Biochemist: The target is a NADase-type glycan-binding domain-containing protein from Pseudonocardia acidicola, possibly just one domain of it, and the binder is an 87-residue minibinder.

Target sequence: MMLADIGVLVGHAAGWAIDAAPGRTSTAVGAATGDPRSTRVVATASCTHPPSRDAAGNLTSYEPQRAVDGLSDTAWRCAGDGVGQSLKLTFTSPVRLRTIGIVPGLAKTDPADGTDRYAQNRRISRVRFTFDNGATAELSTDTSPSDRQMQNLTLDGDGVTTRTLTITILSSVPGSAQNGHAALDTVAISEVGLG

Starting binder: SLETFDEVYAGAERLARRHGLSPDELTALFLRVLREQGPEFLAEYEAFKARYSDDDDYDPGLTAAWYFKQWVRSAEVDPIEVLERAA

Predicted starting complex, target first:
């Protein structure tokens, strides 16, 4: 059973005339292409870890949209080493991507007891990006548990215009026991950065 | 039309308070709905649960509620209405 969450499609600003004809509005360059940092996105995934409680008992959920909500302490999470599992972003209009970044783990310090969740869980070490035309690019990420920085790939040339971005996990490294809690065999993406 | 997990679970907790259900009884209610759909749904839940039950952060009530929400979405039913009928 797969969760597919229909993302929030916040209403388009009033006053933009949309051509009622069945065709499209054509322009020479960049027609209907949005800025990836402000274009709305719906996230879906091939797996999602069930919700849990933090050390204080607060509910935490890991639905795919958590990877694109702009909050660094939320994440999409999936059981196991993640190999072959994917997070798919569908934009409401095509975007031109020049950079793609991920935070390759559960970048959170437990607010109640200080447990290092990034070190406790797996960190992703390699991903494949797939665009809607089938082209791909790959990123190897630093998996040091002491460094939670976003890991970025700069795309060639003027970038890639796409309606969808699929992030496929190719490899990950084990977590370790932290603060008396056993290592967890799960992967996560805390944030996806697009430019 | 689909609600987030947090919204569905909050609604289920309100229902539990209205009916005087303990947290364990609410968990049993989710599983009763699944059992009523046929033996394969509860068997699938047990296999799903087994993937997570050794995790440090495993929560049996949230895991049952999560699986219930996945079933509700697939079945295209109102989660609170279904729980009310089963309560």
């Amino acid at each position: 059973m797969m969760l597919a969450d229909i993302g929030v499609l916040v209403g388009h600003a009033a006053g933009w005339a949309i051509d009622a004809a069945p065709g499209r509005t054509s322009t020479a360059v960049g027609a209907a292409t949005g800025d990836p940092r402000s274009t709305r996105v719906v996230a879906t995934a091939s797996c999602t870890h069930p919700p849990s409680r933090d050390a204080a008992g607060n509910l935490t959920s890991y639905e795919p949209q958590r990877a694109v909500d702009g909050l660094s302490d939320t994440a999409w999470r999936c059981a196991g080493d993640g190999v072959g599992q994917s997070l798919k972003l569908t934009f409401t209009s095509p975007v031109r991507l020049r950079t793609i970044g991920i935070v390759p783990g559960l970048a959170k310090t437990d607010p109640a007891d200080g447990t290092d969740r990034y070190a406790q869980n797996r960190r992703i070490s390699r991903v494949r990006f797939t665009f809607d035309n089938g082209a791909t690019a790959e990123l190897s990420t630093d998996t040091s548990p002491s460094d939670r920085q976003m890991q970025n790939l700069t795309l060639d040339g003027d970038g890639v215009t796409t309606r969808t971005l699929t992030i496929t996990i190719l490899s990950s490294v084990p977590g370790s026991a932290q603060n008396g809690h056993a290592a967890l065999d799960t992967v996560a993406i805390s944030e996806v950065g697009l430019g | 039309s689909l609600e987030t997990f947090d919204e569905v679970y909050a609604g289920a907790e309100r229902l539990a308070r209205r009916h005087g259900l303990s947290p364990d009884e609410l968990t049993a209610l989710f599983l009763r709905v699944l059992r009523e759909q046929g033996p394969e749904f509860l068997a699938e839940y047990e296999a799903f649960k087994a993937r997570y039950s050794d995790d440090d952060d495993y929560d049996p009530g949230l895991t049952a509620a999560w699986y219930f929400k996945q079933w509700v979405r697939s079945a295209e039913v109102d989660p609170i209405e279904v729980l009310e009928r089963a309560a």

What is the site like?

Structural biologist: The target offers nonpolar surface at P50, P51 and L59, with charged residues such as R53, E63, R66 and R77 around it. The binder meets it with helices 1, 3 and 4 and an aspartate-rich loop. All structures and outcomes here are computed, not measured.

Biochemist: Each step changes the baseline, the best binder so far. What does D56→V/R73→M do?

Structural biologist: Predicted affinity is lower, so the start remains the baseline. Binder loop residue D56 hydrogen-bonds to target H181, which valine cannot do, and it rests against target L184 instead. Position 73, in helix 4, has no lasting contact either way, so the loop change is the likelier cause.

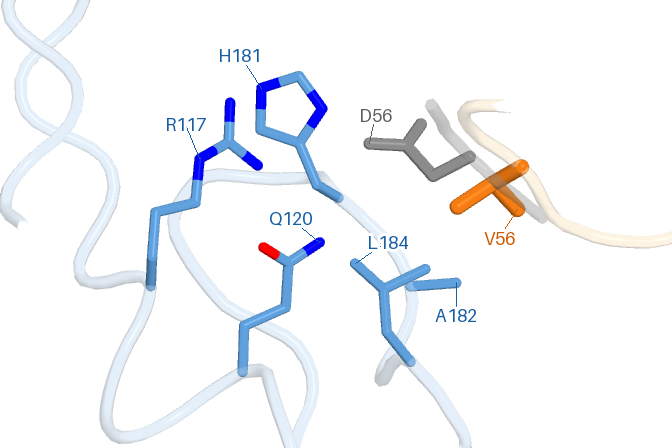
D56→V near target H181 and L184, with the old side chain gray, the new one orange and target residues blue. Each close-up shows one of several predicted models, with close polar atoms joined by dashes; a bond that most other predictions lack is treated as absent in the text.

Biochemist: And F5→I/W66→V?

Structural biologist: Predicted affinity is much lower. In helix 1, binder F5 covers target P51 and L59, while isoleucine reaches only P51. In helix 4, W66 spans target T48, P50, P51 and E63, while valine just grazes the prolines. Aromatic rings stack well against proline, so losing two probably hurts.

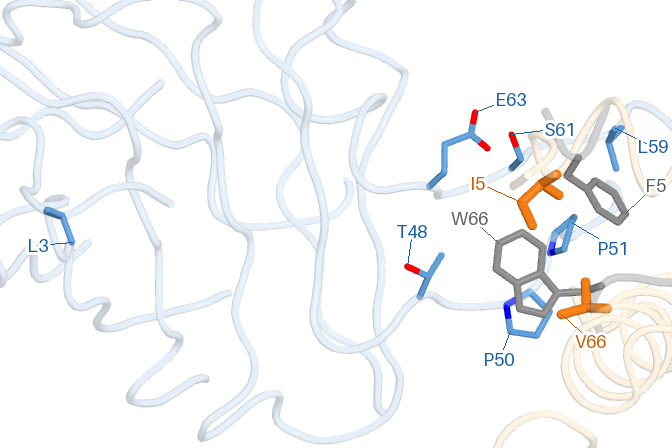
F5→I/W66→V beside target P50, P51, L59 and E63.

Biochemist: What about Y9→L/D55→L/R73→K?

Structural biologist: This step also gives far lower predicted affinity. Leucine 9, in helix 1, loses the tyrosine's contact with target L59. Leucine 55 trades a hydrogen bond to target H49 for contact with T186, and lysine 73 meets target W16. The binder moves, and its D6 loses its bonds to target S61 and R66.

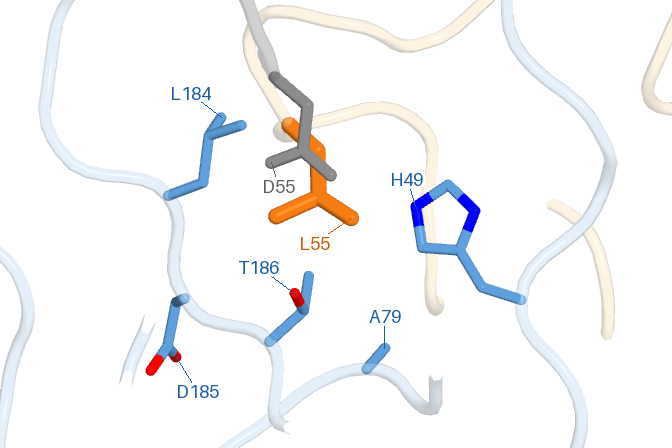
D55→L among target H49, L184 and T186.

Biochemist: How does T4→I/L62→V/R73→A fare?

Structural biologist: It leaves predicted affinity much lower. Binder L62, in helix 4, lies across target P51, S52 and R53, whereas the shorter valine touches P51 and L59. The binder resettles and its F5 loses both partners. Positions 4 and 73 have little or no contact, which points toward valine without isolating it.

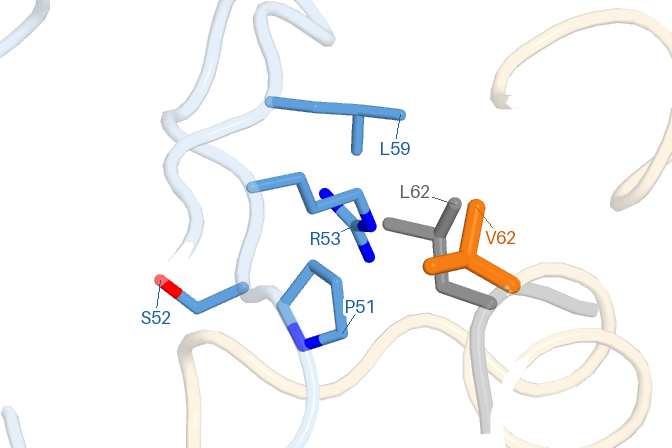
L62→V against target P51, S52, R53 and L59.

Biochemist: Next is D55→S/D56→A/V72→A.

Structural biologist: Predicted affinity is higher, and all three changes enter the baseline. The loop gives up hydrogen bonds to target H49 and H181 and only brushes L184 and A182, while position 72 stays off the interface. Binder T63 now reaches target P50. The contacts hardly explain the gain, though two fewer charges may make the loop cheaper to pull out of water.

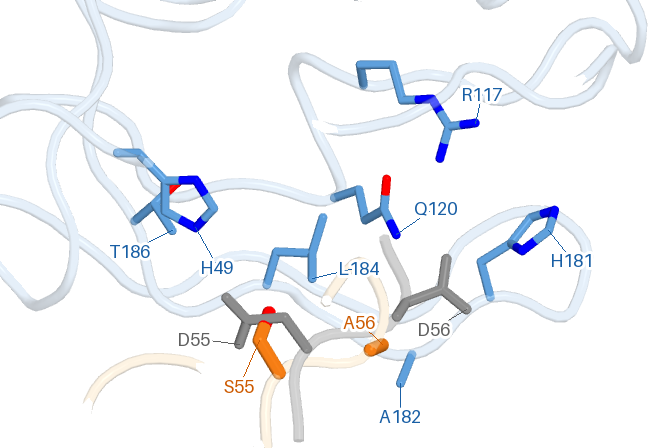
D55→S/D56→A near target H49, H181, A182 and L184.

Biochemist: From that baseline, what happens with D57→K/D59→K?

Structural biologist: The result is much lower predicted affinity. These binder loop aspartates form salt bridges, D57 with target R77 and D59 with target R53. Both bridges vanish, and lysine 57 sits near the like charge of target R117. This arginine-rich edge seems to need negative partners.

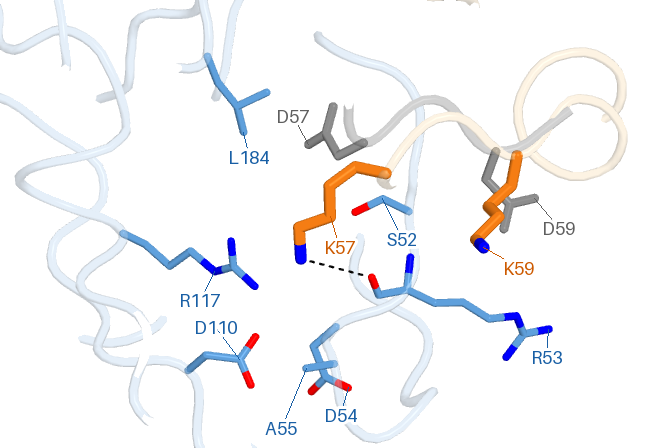
D57→K/D59→K near target R53, R117 and L184.

Biochemist: And F48→L/A56→E/L62→F?

Structural biologist: Predicted affinity is lower. Leucine 48, in helix 3, still touches target P50, phenylalanine 62 keeps the old leucine's partners, and glutamate 56 adds a hydrogen bond to target H181. The binder shifts and its T63 leaves target P50, but the contacts give no clear cause.

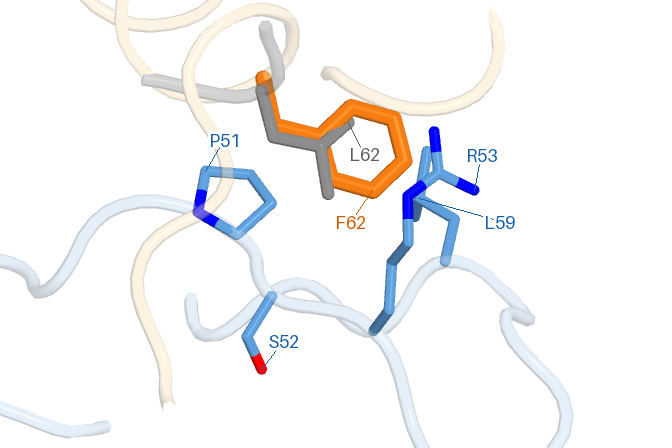
L62→F beside target P51, S52, R53 and L59.

Biochemist: What comes of F5→Y/Y52→V?

Structural biologist: Again, predicted affinity is lower. Tyrosine 5 preserves the phenylalanine's contacts, including a backbone hydrogen bond to target E63. Binder Y52, in helix 3, rests on target H49, P50 and A79, and valine reaches none of them. That lost ring is the more plausible cause.

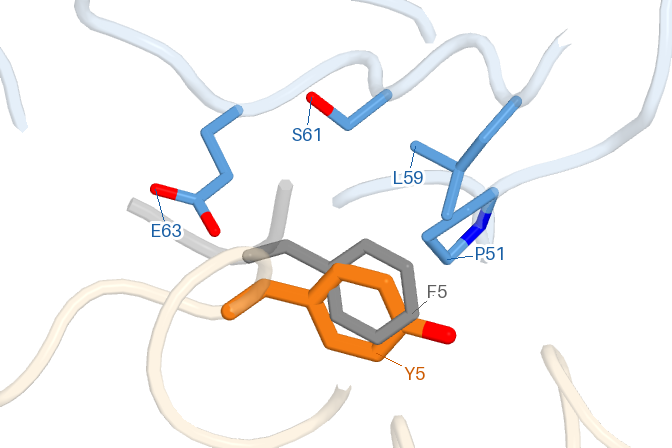
F5→Y next to target P51, L59, S61 and E63.

Biochemist: Suppose the step is F5→Y/Y9→F.

Structural biologist: Then predicted affinity is far lower. Tyrosine 5 now leaves target L59 for S61 and E63, keeping P51, while phenylalanine 9 settles onto target P51 and L59, closer than the old tyrosine. Moving a hydroxyl between the rings may seat helix 1 less well, but the contacts do not explain so large a loss.

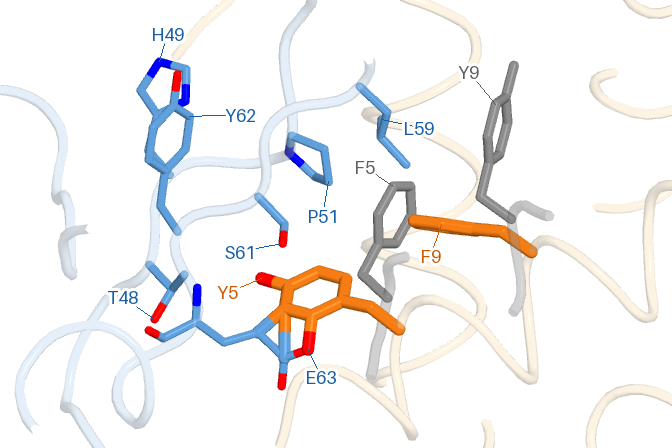
F5→Y/Y9→F around target P51, L59, S61 and E63.

Biochemist: How about T4→V/F5→V/D6→A?

Structural biologist: Predicted affinity ends up much lower. Valine 4 loses a faint contact with target E63, and valine 5 scarcely reaches target P51. Alanine cannot replace binder D6's hydrogen bond to target S61 or its salt bridge with R66. Helix 1 thus gives up nonpolar and polar contacts together.

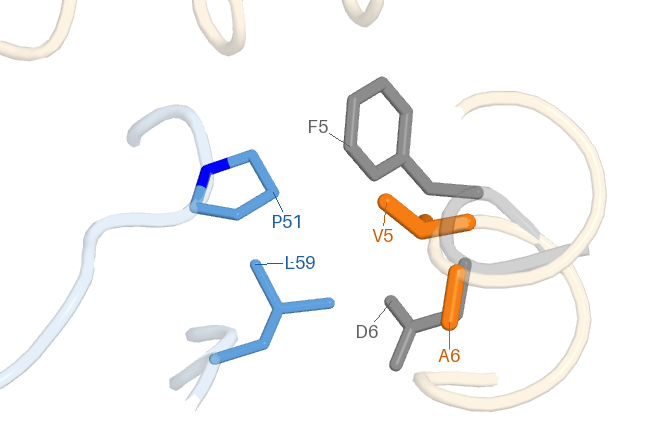
F5→V/D6→A near target P51 and L59, with the old binder laid onto the new pose.

Biochemist: What does Y52→R/L62→I give?

Structural biologist: It gives far lower predicted affinity. Arginine 52 hydrogen-bonds to the backbone of target D185 but abandons the tyrosine's packing. Isoleucine 62, branched nearer its backbone than leucine, loses target S52. The binder repositions and its D6 comes away from target S61 and R66, so even the modest change in shape may matter.

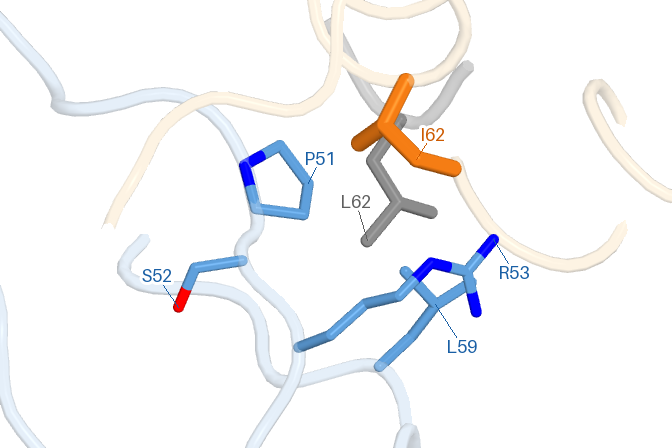
L62→I against target P51, S52, R53 and L59.

Biochemist: And F48→D/D57→E?

Structural biologist: Here too predicted affinity is much lower. Aspartate 48 puts a charge where a ring covered target P50, and binder Y52 slips off that proline as well. Glutamate 57 keeps the salt bridge with target R77 but loses S52. Uncovering the proline is probably the greater cost.

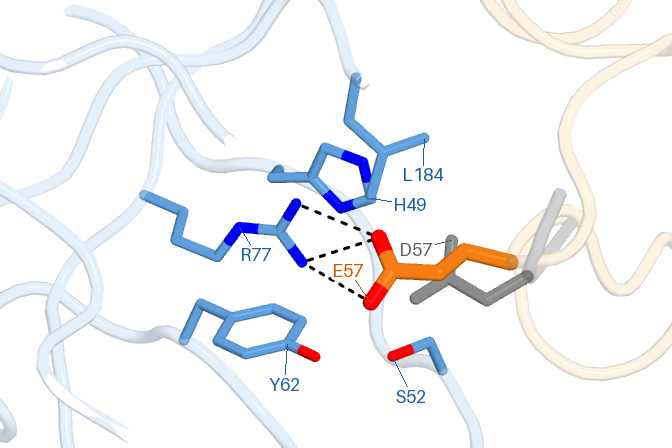
D57→E near target S52, R77 and L184, with the old binder laid onto the new pose.

Biochemist: What follows from S53→G/A56→S?

Structural biologist: Predicted affinity is higher, making this the new baseline. Serine 56 hydrogen-bonds to target R117 and Q120 and lies against H181, where alanine made only glancing contacts. Position 53 has no lasting contact, though glycine may let the loop bend differently. As the binder adjusts, its R51 pairs with target D185 and its Y52 leaves target H49 and P50. Either change could contribute.

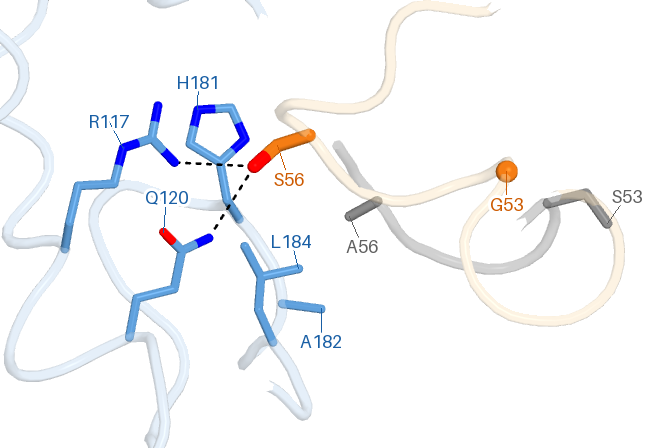
S53→G/A56→S near target R117, Q120 and H181.

Biochemist: On that baseline, how does F48→L/L62→D/K69→I do?

Structural biologist: Its predicted affinity is far lower. Leucine 48 loses target H49, and isoleucine 69, in helix 4, drops the lysine's salt bridge with target E63. Aspartate 62 pairs with target R53 but leaves P51 and S52. The new bridge apparently cannot make up for these losses.

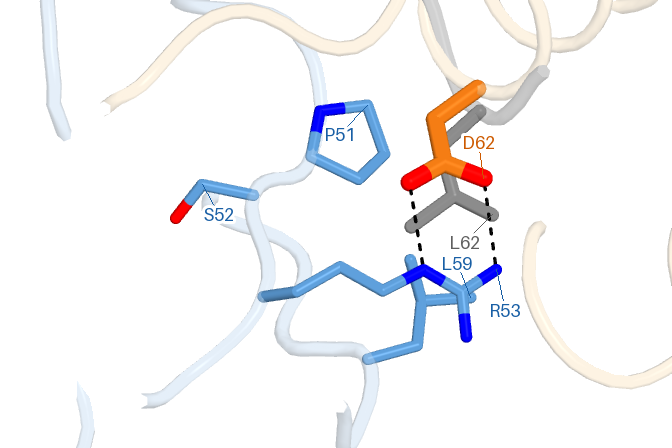
L62→D beside target P51, S52, R53 and L59.

Biochemist: And D6→Q/F48→L?

Structural biologist: Predicted affinity is much lower. Glutamine 6 keeps the hydrogen bond to target S61 and touches L59, but being neutral it forms no salt bridge with R66. Leucine 48 again loses target H49, and binder R51 parts from target D185. The charge, the ring or both may be responsible.

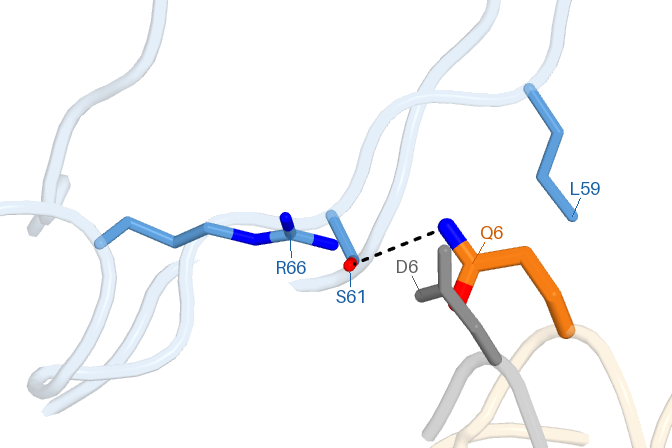
D6→Q near target L59, S61 and R66.

Biochemist: What about D6→N/R51→N/L62→T?

Structural biologist: That brings far lower predicted affinity. Asparagine 6, despite its aspartate-like shape, holds neither target S61 nor R66. Asparagine 51 loses helix 3's salt bridge with target D185. Threonine 62 hydrogen-bonds to the backbone of target P51, but of the leucine's packing it keeps only L59.

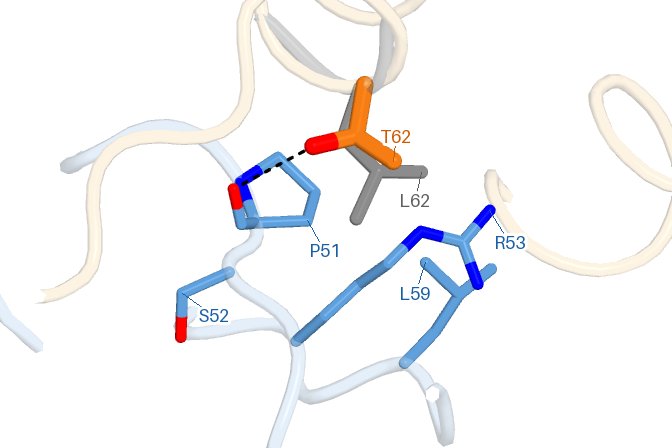
L62→T against target P51, S52, R53 and L59.

Biochemist: Which design is best overall?

Structural biologist: The one carrying S53→G/D55→S/A56→S/V72→A, where alanine 56 is itself the earlier replacement for the starting aspartate. Its predicted affinity is much higher than the start's, and its modelled interface is confident.

Final binder: SLETFDEVYAGAERLARRHGLSPDELTALFLRVLREQGPEFLAEYEAFKARYGDSSDYDPGLTAAWYFKQWARSAEVDPIEVLERAA

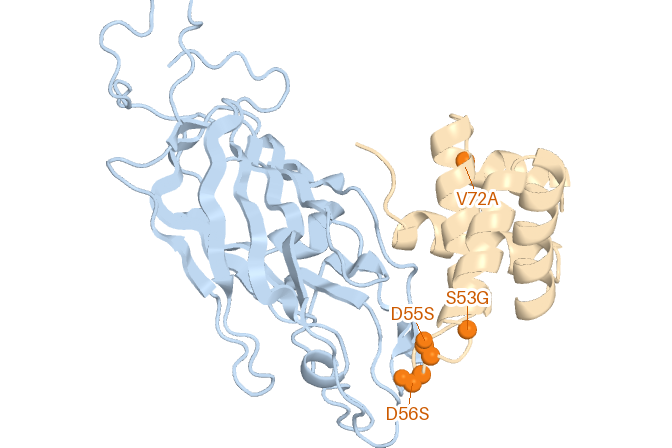
The final complex, with the target pale blue, the binder pale orange and side chains that differ from the start as orange spheres.

Biochemist: So what does this target want from a binder?

Structural biologist: The predictions favor nonpolar cover for target P50, P51 and L59, supplied by aromatic rings at binder F5, Y9, F48 and W66 and by leucine at 62. Binder Y52 adds a ring against target A79 and hydrogen bonds to the backbone of G80 and D185.

Around that core they favor matched charges: binder D6, D57 and D59 with target R66, R77 and R53, and binder R51 and K69 with target D185 and E63. At binder 56 they favor a small side chain, with serine reaching target R117 and Q120 in the best design.

They disfavor shrinking the aromatics, replacing leucine 62, neutralizing D6, or putting lysines opposite the target's arginines. Since every step combines changes, each preference for a single position remains an inference.